The target was type-4 uracil-DNA glycosylase from the Terrabacteria group.

Target sequence: MDSLFDVLEEENREERLAEVARQVSVCTRCDLARTRTNTVFGTGDPYSPLMLIGEGPGENEDASGLPFVGRAGKLLDDILAAVNLTREQIYLTNVVKCRASEELNGRIRNRQPNAKEIRACNPYLQAQLETIKPKVILCLGAPAARTVIDPNFKITRDRGKWYRAHGAQAMATFHPAYILRQRGEELRQTKLQVWQDIQNVYAEYEKVLES

Starting minibinder sequence: MLSFREKAEMGLETMFEYQDEFEEAMKKKGLEYIFYDILDNYLEIKENPKNYSEEDKKKLQEDFVELVKRLD

The two are predicted to dock like this:
Amino acid sequence: MDSLFDVLEEENREERLAEVARQVSVCTRCDLARTRTNTVFGTGDPYSPLMLIGEGPGENEDASGLPFVGRAGKLLDDILAAVNLTREQIYLTNVVKCRASEELNGRIRNRQPNAKEIRACNPYLQAQLETIKPKVILCLGAPAARTVIDPNFKITRDRGKWYRAHGAQAMATFHPAYILRQRGEELRQTKLQVWQDIQNVYAEYEKVLES
Amino acid sequence: MLSFREKAEMGLETMFEYQDEFEEAMKKKGLEYIFYDILDNYLEIKENPKNYSEEDKKKLQEDFVELVKRLD
């Protein structure tokens, strides 16, 4: 690092992310602001070359303000551990920062964020990508892949392949929640596919660290 | 053959027992994500039964039945 610009850019990265996080914490750009408890910006190492991008917060994430802390998050930890990665070695976020929900019988249930909500939240994801500048991106599930890689992305057809996105090598795999819903032979096949995907992502992550 | 409503009224276990059939029907109506939320809660209860009351299960089944009515 031979230029003052490089030093200033790295010091500015944490401050820039903190500013974006503050904006997210009070955001009212879409109707999810009316129903969330906490925003969920992201966690991990802002200097990591590896960024994982999921869909959005569920109930546990909404309550805690932390991404991936429910059942799907615990499985994600196991998937990372299978290639000797921890959350502290990556940056982890979602396409939307607020829980998407609707009422059913007077109770609040999770739903998928809609296109309007994703578009409203997208400037925050773009700010994270532009600030962190990851070399490798892993999208978890179809909504993340369609936002980051290709709006026509079909997870069963297109997962496990490399794409160029946001100046990075990008891959998508099944969201951990999808794995948890599988059973029997489908579960075994889904786990194998995810294991192959995370191994390929880890190999690319290691190449970048060595370069 | 039991209707979707009849299956839902029998119990939460039918979400899992007839999962493919419910998923197909829910996708056609754009309801699959609410169905997945309820399914995920059912699976959580199965795995950790000591953390949940019978009232928790009853409420979840009521939600499942209500969701299934939207398939009509």
């Amino acid at each position: 690092m031979d230029s003052l610009f490089d030093v200033l850019e790295e010091e500015n990265r944490e401050e820039r992310l903190a500013e974006v996080a503050r904006q997210v914490s009070v955001c009212t750009r879409c109707d999810l602001a009316r129903t969330r408890t906490n925003t969920v910006f992201g966690t991990g190492d802002p200097y990591s070359p590896l960024m994982l991008i999921g869909e959005g917060p569920g109930e546990n994430e909404d309550a805690s303000g932390l991404p991936f802390v429910g059942r799907a998050g615990k499985l994600l930890d196991d998937i990372l551990a299978a290639v000797n990665l921890t959350r502290e070695q990556i940056y982890l976020t979602n396409v939307v920062k607020c829980r998407a929900s609707e009422e059913l019988n007077g109770r609040i249930r999770n739903r998928q964020p809609n296109a309007k909500e994703i578009r409203a939240c997208n400037p925050y994801l773009q700010a994270q990508l532009e600030t962190i500048k990851p070399k490798v991106i892993l999208c978890l599930g179809a909504p993340a892949a369609r936002t980051v890689i290709d709006p026509n992305f079909k997870i069963t057809r297109d997962r496990g392949k490399w794409y160029r996105a946001h100046g990075a090598q990008a891959m998508a795999t099944f969201h951990p929640a999808y794995i948890l819903r599988q059973r029997g032979e489908e579960l075994r096949q889904t786990k194998l596919q995810v294991w192959q995907d995370i191994q390929n992502v880890y190999a690319e992550y290691e190449k970048v660290l060595e370069s | 053959m039991l209707s979707f409503r009849e299956k839902a009224e029998m119990g939460l276990e039918t979400m899992f027992e007839y999962q493919d059939e419910f998923e197909e029907a829910m996708k056609k109506k754009g309801l699959e994500y609410i169905f997945y939320d309820i399914l995920d809660n059912y699976l959580e209860i199965k795995e950790n039964p000591k953390n949940y009351s019978e009232e928790d299960k009853k409420k979840l089944q009521e939600d499942f039945v209500e969701l299934v009515k939207r398939l009509d």

All structures and binding outcomes described here were predicted computationally, and none was measured in an experiment.

The first design carried Y33→N and D37→S in binder helix 3. Y33 had packed against target R111 and Q112 and hydrogen-bonded to the latter, while D37 had formed a salt bridge with target R109 and hydrogen bonds with N110. With these edits, the binder was predicted to rank far below the starting design. No reliable bound structure emerged. Serine lacks aspartate's charge, a plausible cost beside an arginine, but the edits were not tested separately.

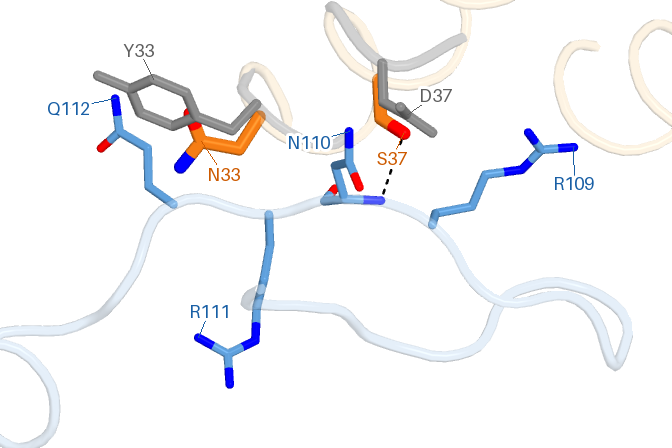
Binder edits Y33→N and D37→S near target R109, N110, R111 and Q112, with old side chains in gray, new ones in orange and target residues in blue. In every panel, a dashed line is a polar contact in that particular model; some don't hold up in repeat predictions, and the text doesn't count them.

In helix 4, D63→M and E66→V replaced two acids that contacted target L104 and N105, with D63 also bridging to R107 and R109. According to the prediction, the pair made the binder much worse at holding the target. Its placement became uncertain, possibly because hydrophobic side chains could not balance the charge of the arginines.

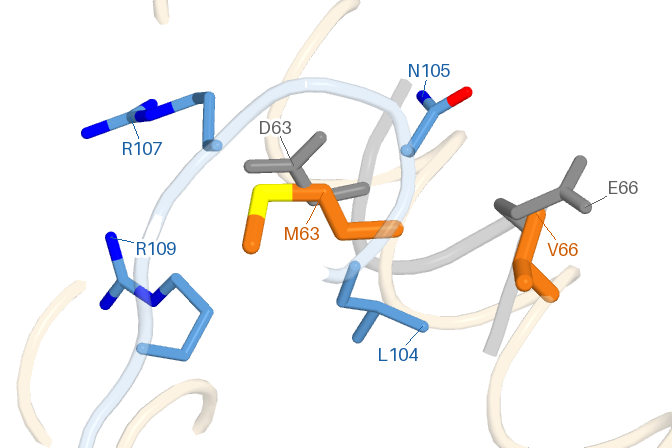
Binder edits D63→M and E66→V with target L104, N105, R107 and R109.

The next design combined L39→D and L43→F. Binder L39 had rested against target R181, whereas L43 only grazed R71, L180 and R181. Our calculations indicated that the edits strongly disfavored complex formation, leaving no dependable contacts to inspect. Position 39 may need a nonpolar surface against the arginine more than an opposite charge, although the bulkier F43 could also have interfered.

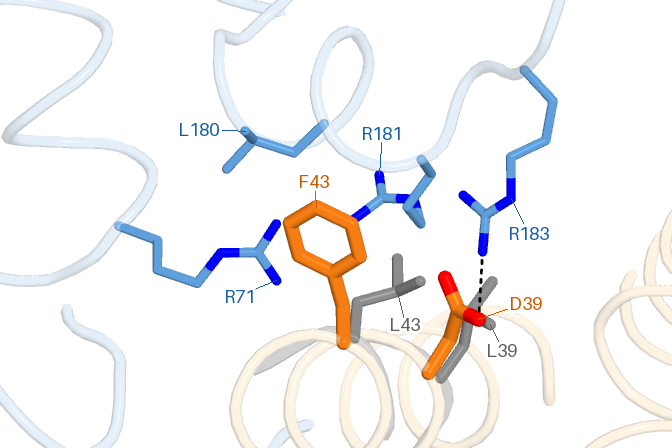
Binder edits L39→D and L43→F with target R71, L180, R181 and R183.

Y33→Q, D37→I and L39→Q together changed the residues facing target R111 and Q112, R109 and N110, and R181, respectively. This binder was expected to rank far below the starting design. It could not be placed with confidence. Isoleucine can make none of the polar side-chain interactions of D37, which was probably part of the cost.

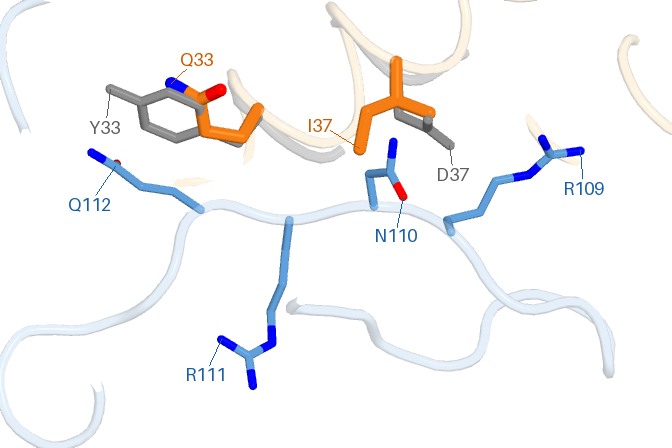
Binder edits Y33→Q and D37→I, overlaid on the earlier design's pose, with target R109 through Q112.

E17→D shortened a helix 2 residue that brushed target R183, and D40→N neutralized a salt-bridge partner of target R181. The prediction had this binder holding the target less well than the starting design. D17 made no persistent contact, N40 only skimmed target R71, and binder D63 lost its packing on target L104. The missing bridge to R181 was a likely contributor.

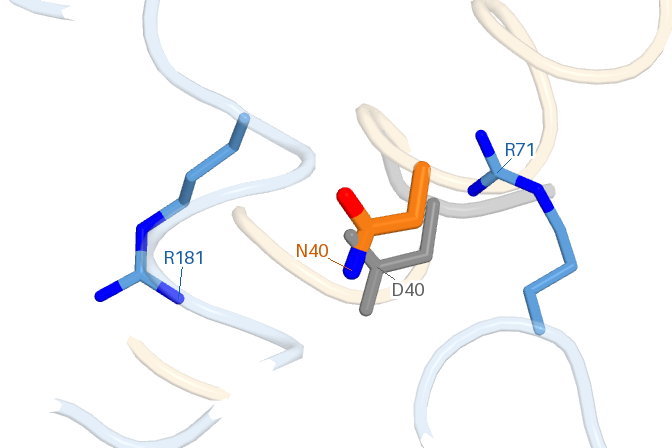
Binder edit D40→N with target R71 and R181.

Another design introduced I34→L, Y36→Q and D40→E. Binder I34 had lain against target E102, while Y36 and D40 met R181 through packing and a salt bridge. The calculations indicated that the combination disfavored complex formation. All three positions kept their partners, and L34 also reached target R109, but binder D37 lost its hydrogen bond to the backbone of target N110. A subtle shift in fit may have outweighed the relief of a like-charge approach between binder D20 and target E186.

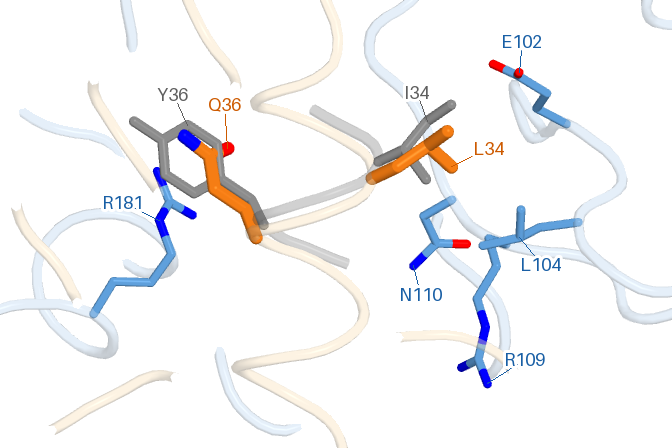
Binder edits I34→L and Y36→Q with target E102, R109, N110 and R181.

D37→S, at the contact with target R109 and N110, was then paired with E62→Q. Binder E62 had formed a salt bridge with target R107 and a backbone hydrogen bond to N105. The modelled binder ranked below the starting design. Its bound arrangement was unresolved, but removing two acids that faced arginines plausibly reduced the electrostatic attraction.

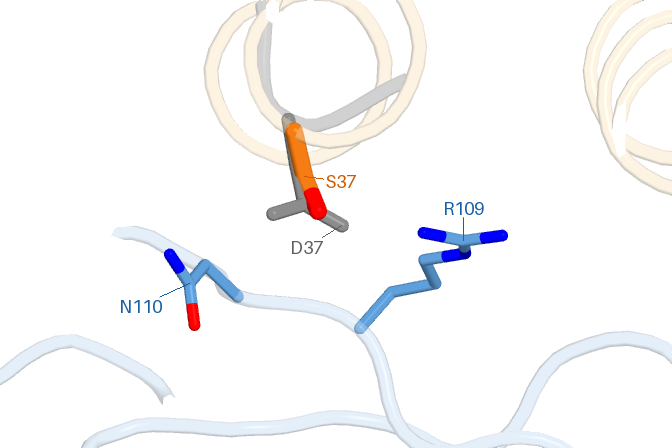
Binder edit D37→S with target R109 and N110.

D40→E lengthened the acid paired with target R181, and L43→E added a charge at the fringe of target R71, L180 and R181. According to the prediction, these edits made the binder worse at holding the target. E43 formed salt bridges with target R71 and R183, but E40 no longer bridged to R181, and binder F16 and E44 lost their packing on target R183 and R71. The new ion pairs apparently did not repay those losses.

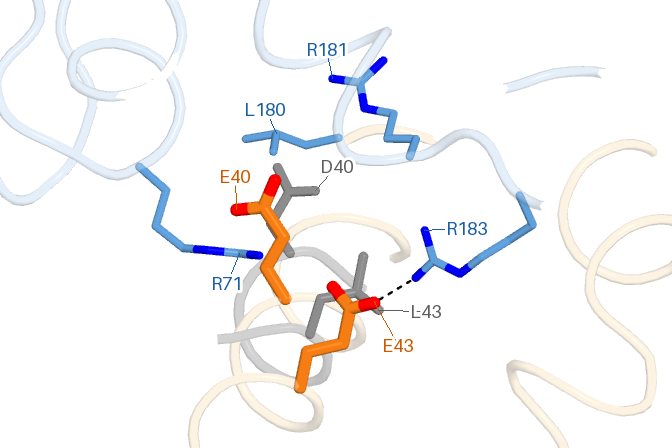
Binder edits D40→E and L43→E with target R71, L180, R181 and R183.

F16→Y and Y33→G altered two aromatic residues. F16 had met target R183 through packing and a backbone hydrogen bond, and Y33 had lain against target R111 and Q112. Our calculations indicated that the pair favored complex formation, and both edits were carried forward. Y16 kept the R183 contacts, G33 made only glancing contact with target N110 through Q112, and binder I34 gained packing on target L104. Removing the large ring may have let helix 3 settle better, although the added hydroxyl at position 16 could also have mattered.

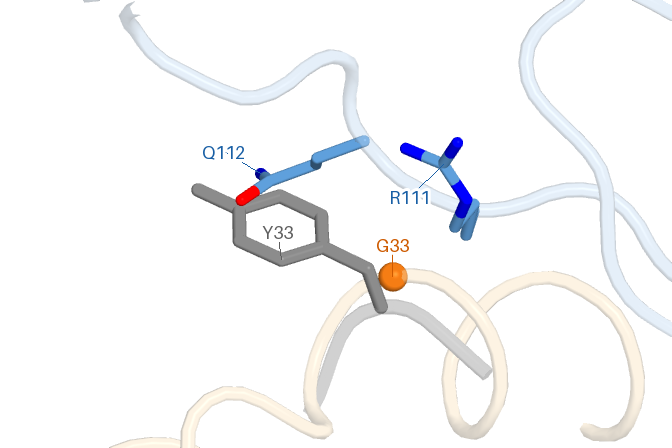
Binder edit Y33→G with target R111 and Q112.

On that background, I34→E and Y36→M replaced an isoleucine nestled among target E102, L104 and R109 and the tyrosine against R181. The binder was predicted to rank far below the best design so far. No trustworthy pose was found. A carboxylate at position 34 would probably suit neither the nonpolar L104 nor the acidic E102, and losing the ring at 36 may have added to the penalty.

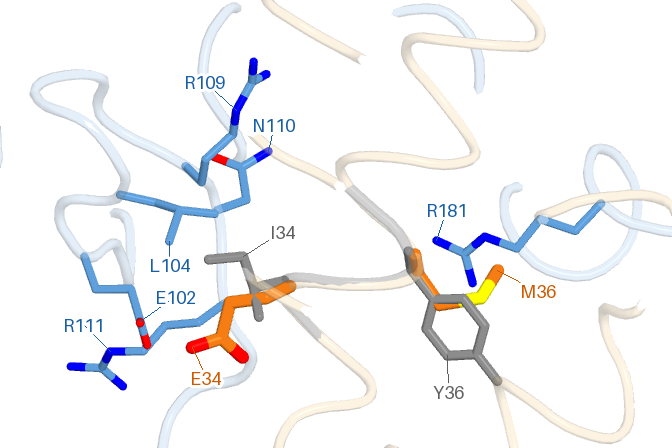
Binder edits I34→E and Y36→M, overlaid on the earlier design's pose, with target E102, L104, R109 and R181.

D37→K reversed the charge facing target R109 and N110, while L67→Y enlarged a residue in marginal contact with target L104. In the prediction, the binder became much worse at holding the target. The complex was poorly defined, so repulsion between binder K37 and target R109 was a reasonable but unconfirmed explanation.

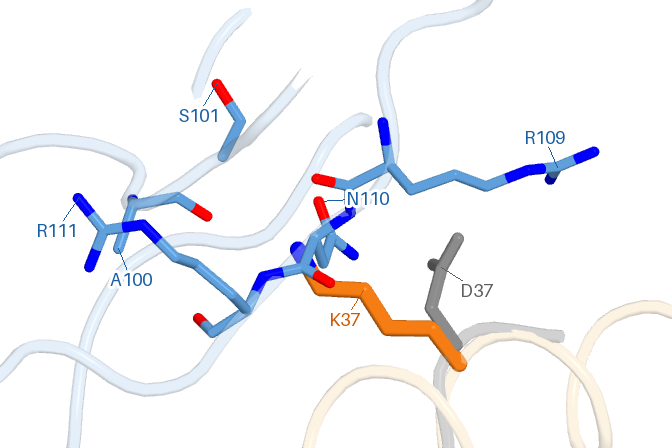
Binder edit D37→K, overlaid on the earlier design's pose, with target R109, N110 and R111.

The following design combined K27→E, N41→Q and E44→D. Binder K27 had no lasting target contact, N41 just reached target R109, and E44 packed and formed a salt bridge with target R71. The calculations indicated that the edits favored complex formation, and all three were retained. Q41 now hydrogen-bonded to R109, and binder I38 gained packing on that arginine. D44 preserved the R71 interactions, while E27 stayed off the interface. Fuller engagement of R109 and a more negative charge opposite an arginine-rich surface could each have helped.

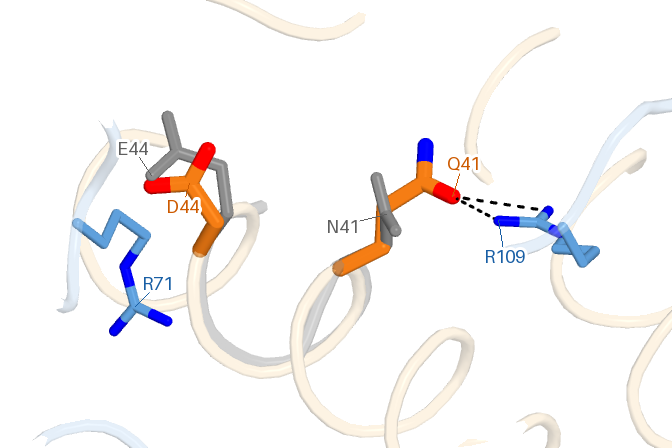
Binder edits N41→Q and E44→D with target R71 and R109.

E17→V and E32→R removed two glutamates, the first lightly touching target R183 and the second resting on target Q112. With these edits, the binder was expected to rank alongside the best design so far, and they were not kept. Neither new side chain held a steady contact, suggesting that these peripheral acids contributed little.

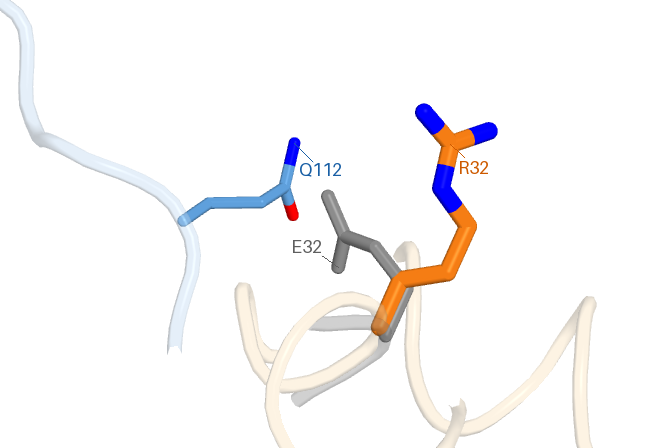
Binder edit E32→R with target Q112.

D63→E and E66→A revisited the helix 4 pair that contacted target L104 and N105, where D63 also bridged R107 and R109. According to the prediction, the edits left the binder far less able to hold the target. E63 kept both salt bridges but lost the hydrogen bond to N105, while A66 touched only N105. Both positions and binder I34 lost their packing on L104, and binder K59 disengaged from R107. Charge alone therefore seemed insufficient without a close fit around L104.

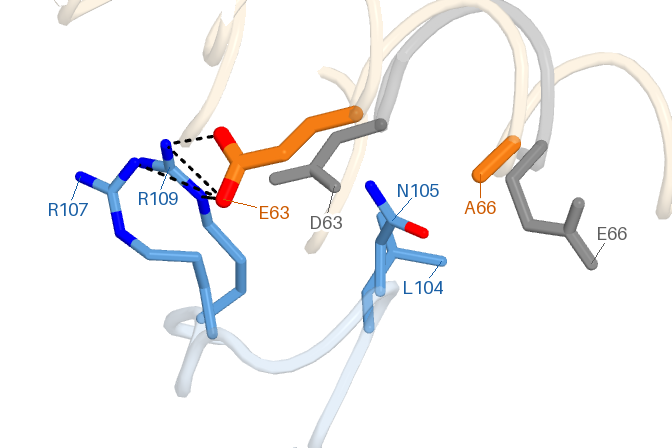
Binder edits D63→E and E66→A with target L104, N105, R107 and R109.

E62→Y and D63→H put rings in place of two acids that each engaged target N105 and R107, with D63 also contacting L104 and R109. Our calculations indicated that this strongly disfavored complex formation. The binder had no well-determined position, perhaps because the bulkier, largely neutral side chains could not replace the salt bridges.

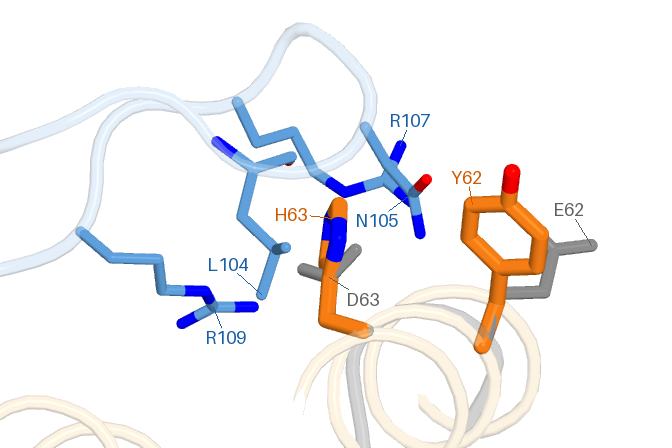
Binder edits E62→Y and D63→H, overlaid on the earlier design's pose, with target L104, N105, R107 and R109.

G33→Y restored the original tyrosine where glycine skirted target N110 through Q112, and I38→D replaced a side chain packed against target R109. The resulting binder was computed to rank far below the best design so far. Its contacts could not be assigned reliably. Renewed bulk at position 33 or the loss of nonpolar packing at 38 might have been responsible.

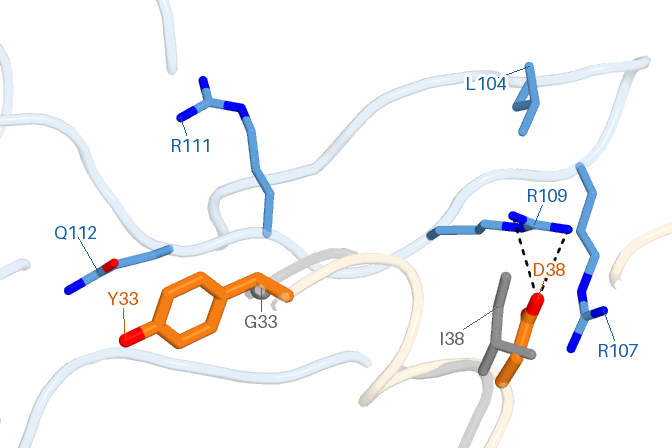
Binder edits G33→Y and I38→D with target R109, R111 and Q112.

E32→L, D37→E and L67→D were made together. Binder E32 had lain against target Q112, D37 had engaged R109 and N110, and L67 had scarcely reached L104. The prediction showed a binder much worse at holding the target, with no credible bound geometry. Glutamate may have been too long to reproduce the hydrogen bonds of D37, but a charge at position 67 could equally have disturbed the binder's own packing.

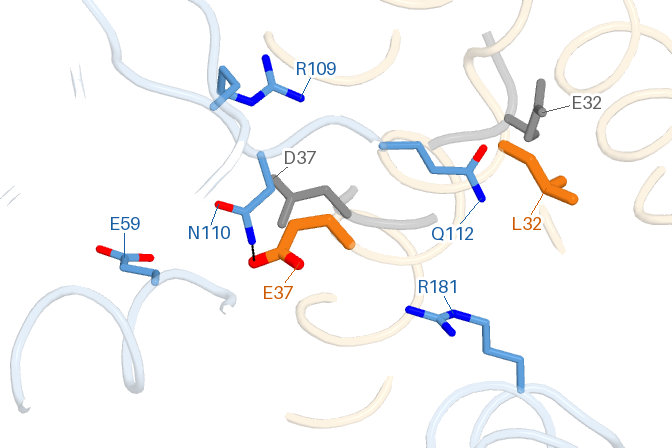
Binder edits E32→L and D37→E with target R109, N110 and Q112.

L39→F and K59→N changed the leucine against target R181 and a lysine that met target R107 through packing and a backbone hydrogen bond. The calculations indicated that the pair favored complex formation, and both edits were kept. F39 and N59 made the same kinds of contact as their predecessors, so the contacts did not explain the gain. An aromatic face beside R181 and one less positive charge beside R107 were both possible reasons.

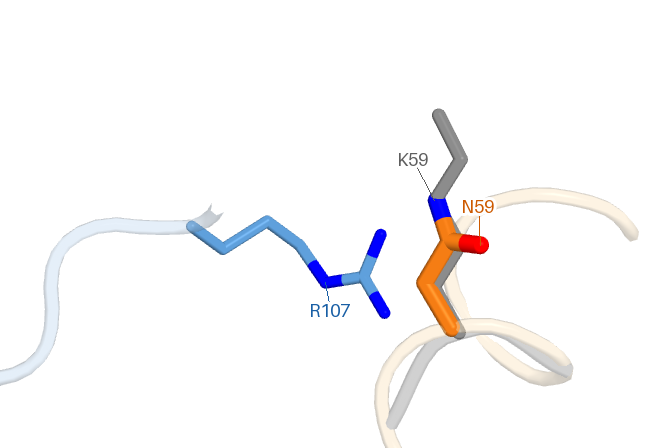
Binder edit K59→N with target R107.

This design was the best overall and was predicted to rank far above the start as a binder. It carried F16→Y, K27→E, Y33→G, L39→F, N41→Q, E44→D and K59→N.

Final sequence: MLSFREKAEMGLETMYEYQDEFEEAMEKKGLEGIFYDIFDQYLDIKENPKNYSEEDKKNLQEDFVELVKRLD

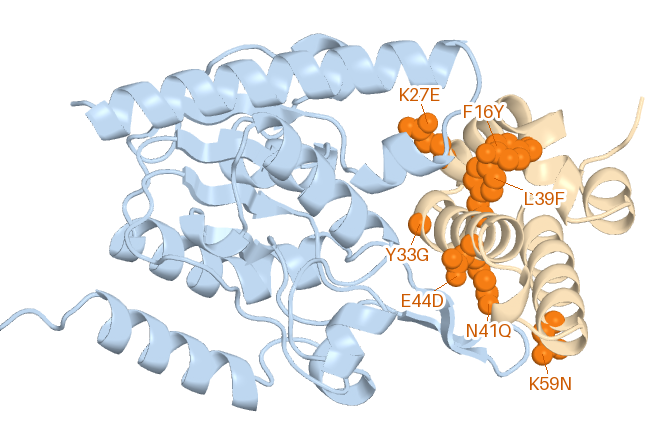
The whole final complex, with the target in pale blue, the binder in pale orange and side chains that differ from the start as orange spheres.

Overall, the predictions favored a binder whose helices 3 and 4 presented well-placed acids to the target's arginines: D37 to R109, D40 to R181, D44 and E47 to R71, E62 to R107, and D63 to both R107 and R109. Every design that replaced the aspartate at 37, 40 or 63 fared worse, even with glutamate, although other edits always came with it. Around these charges, the favored designs kept nonpolar or aromatic packing, with binder I34 against target L104, I38 against R109, Y36 and F39 against R181, and Y16 against R183. Binder E66 also stayed against target L104 and N105. Glycine at 33, a hydrogen-bonding glutamine at 41 and a neutral asparagine at 59 each belonged to a favorable combination, though none was tested alone. The predictions argued against designs that neutralized or reversed the central acids, put acids at packing positions 34, 38 or 39, or added salt bridges at the expense of the existing fit.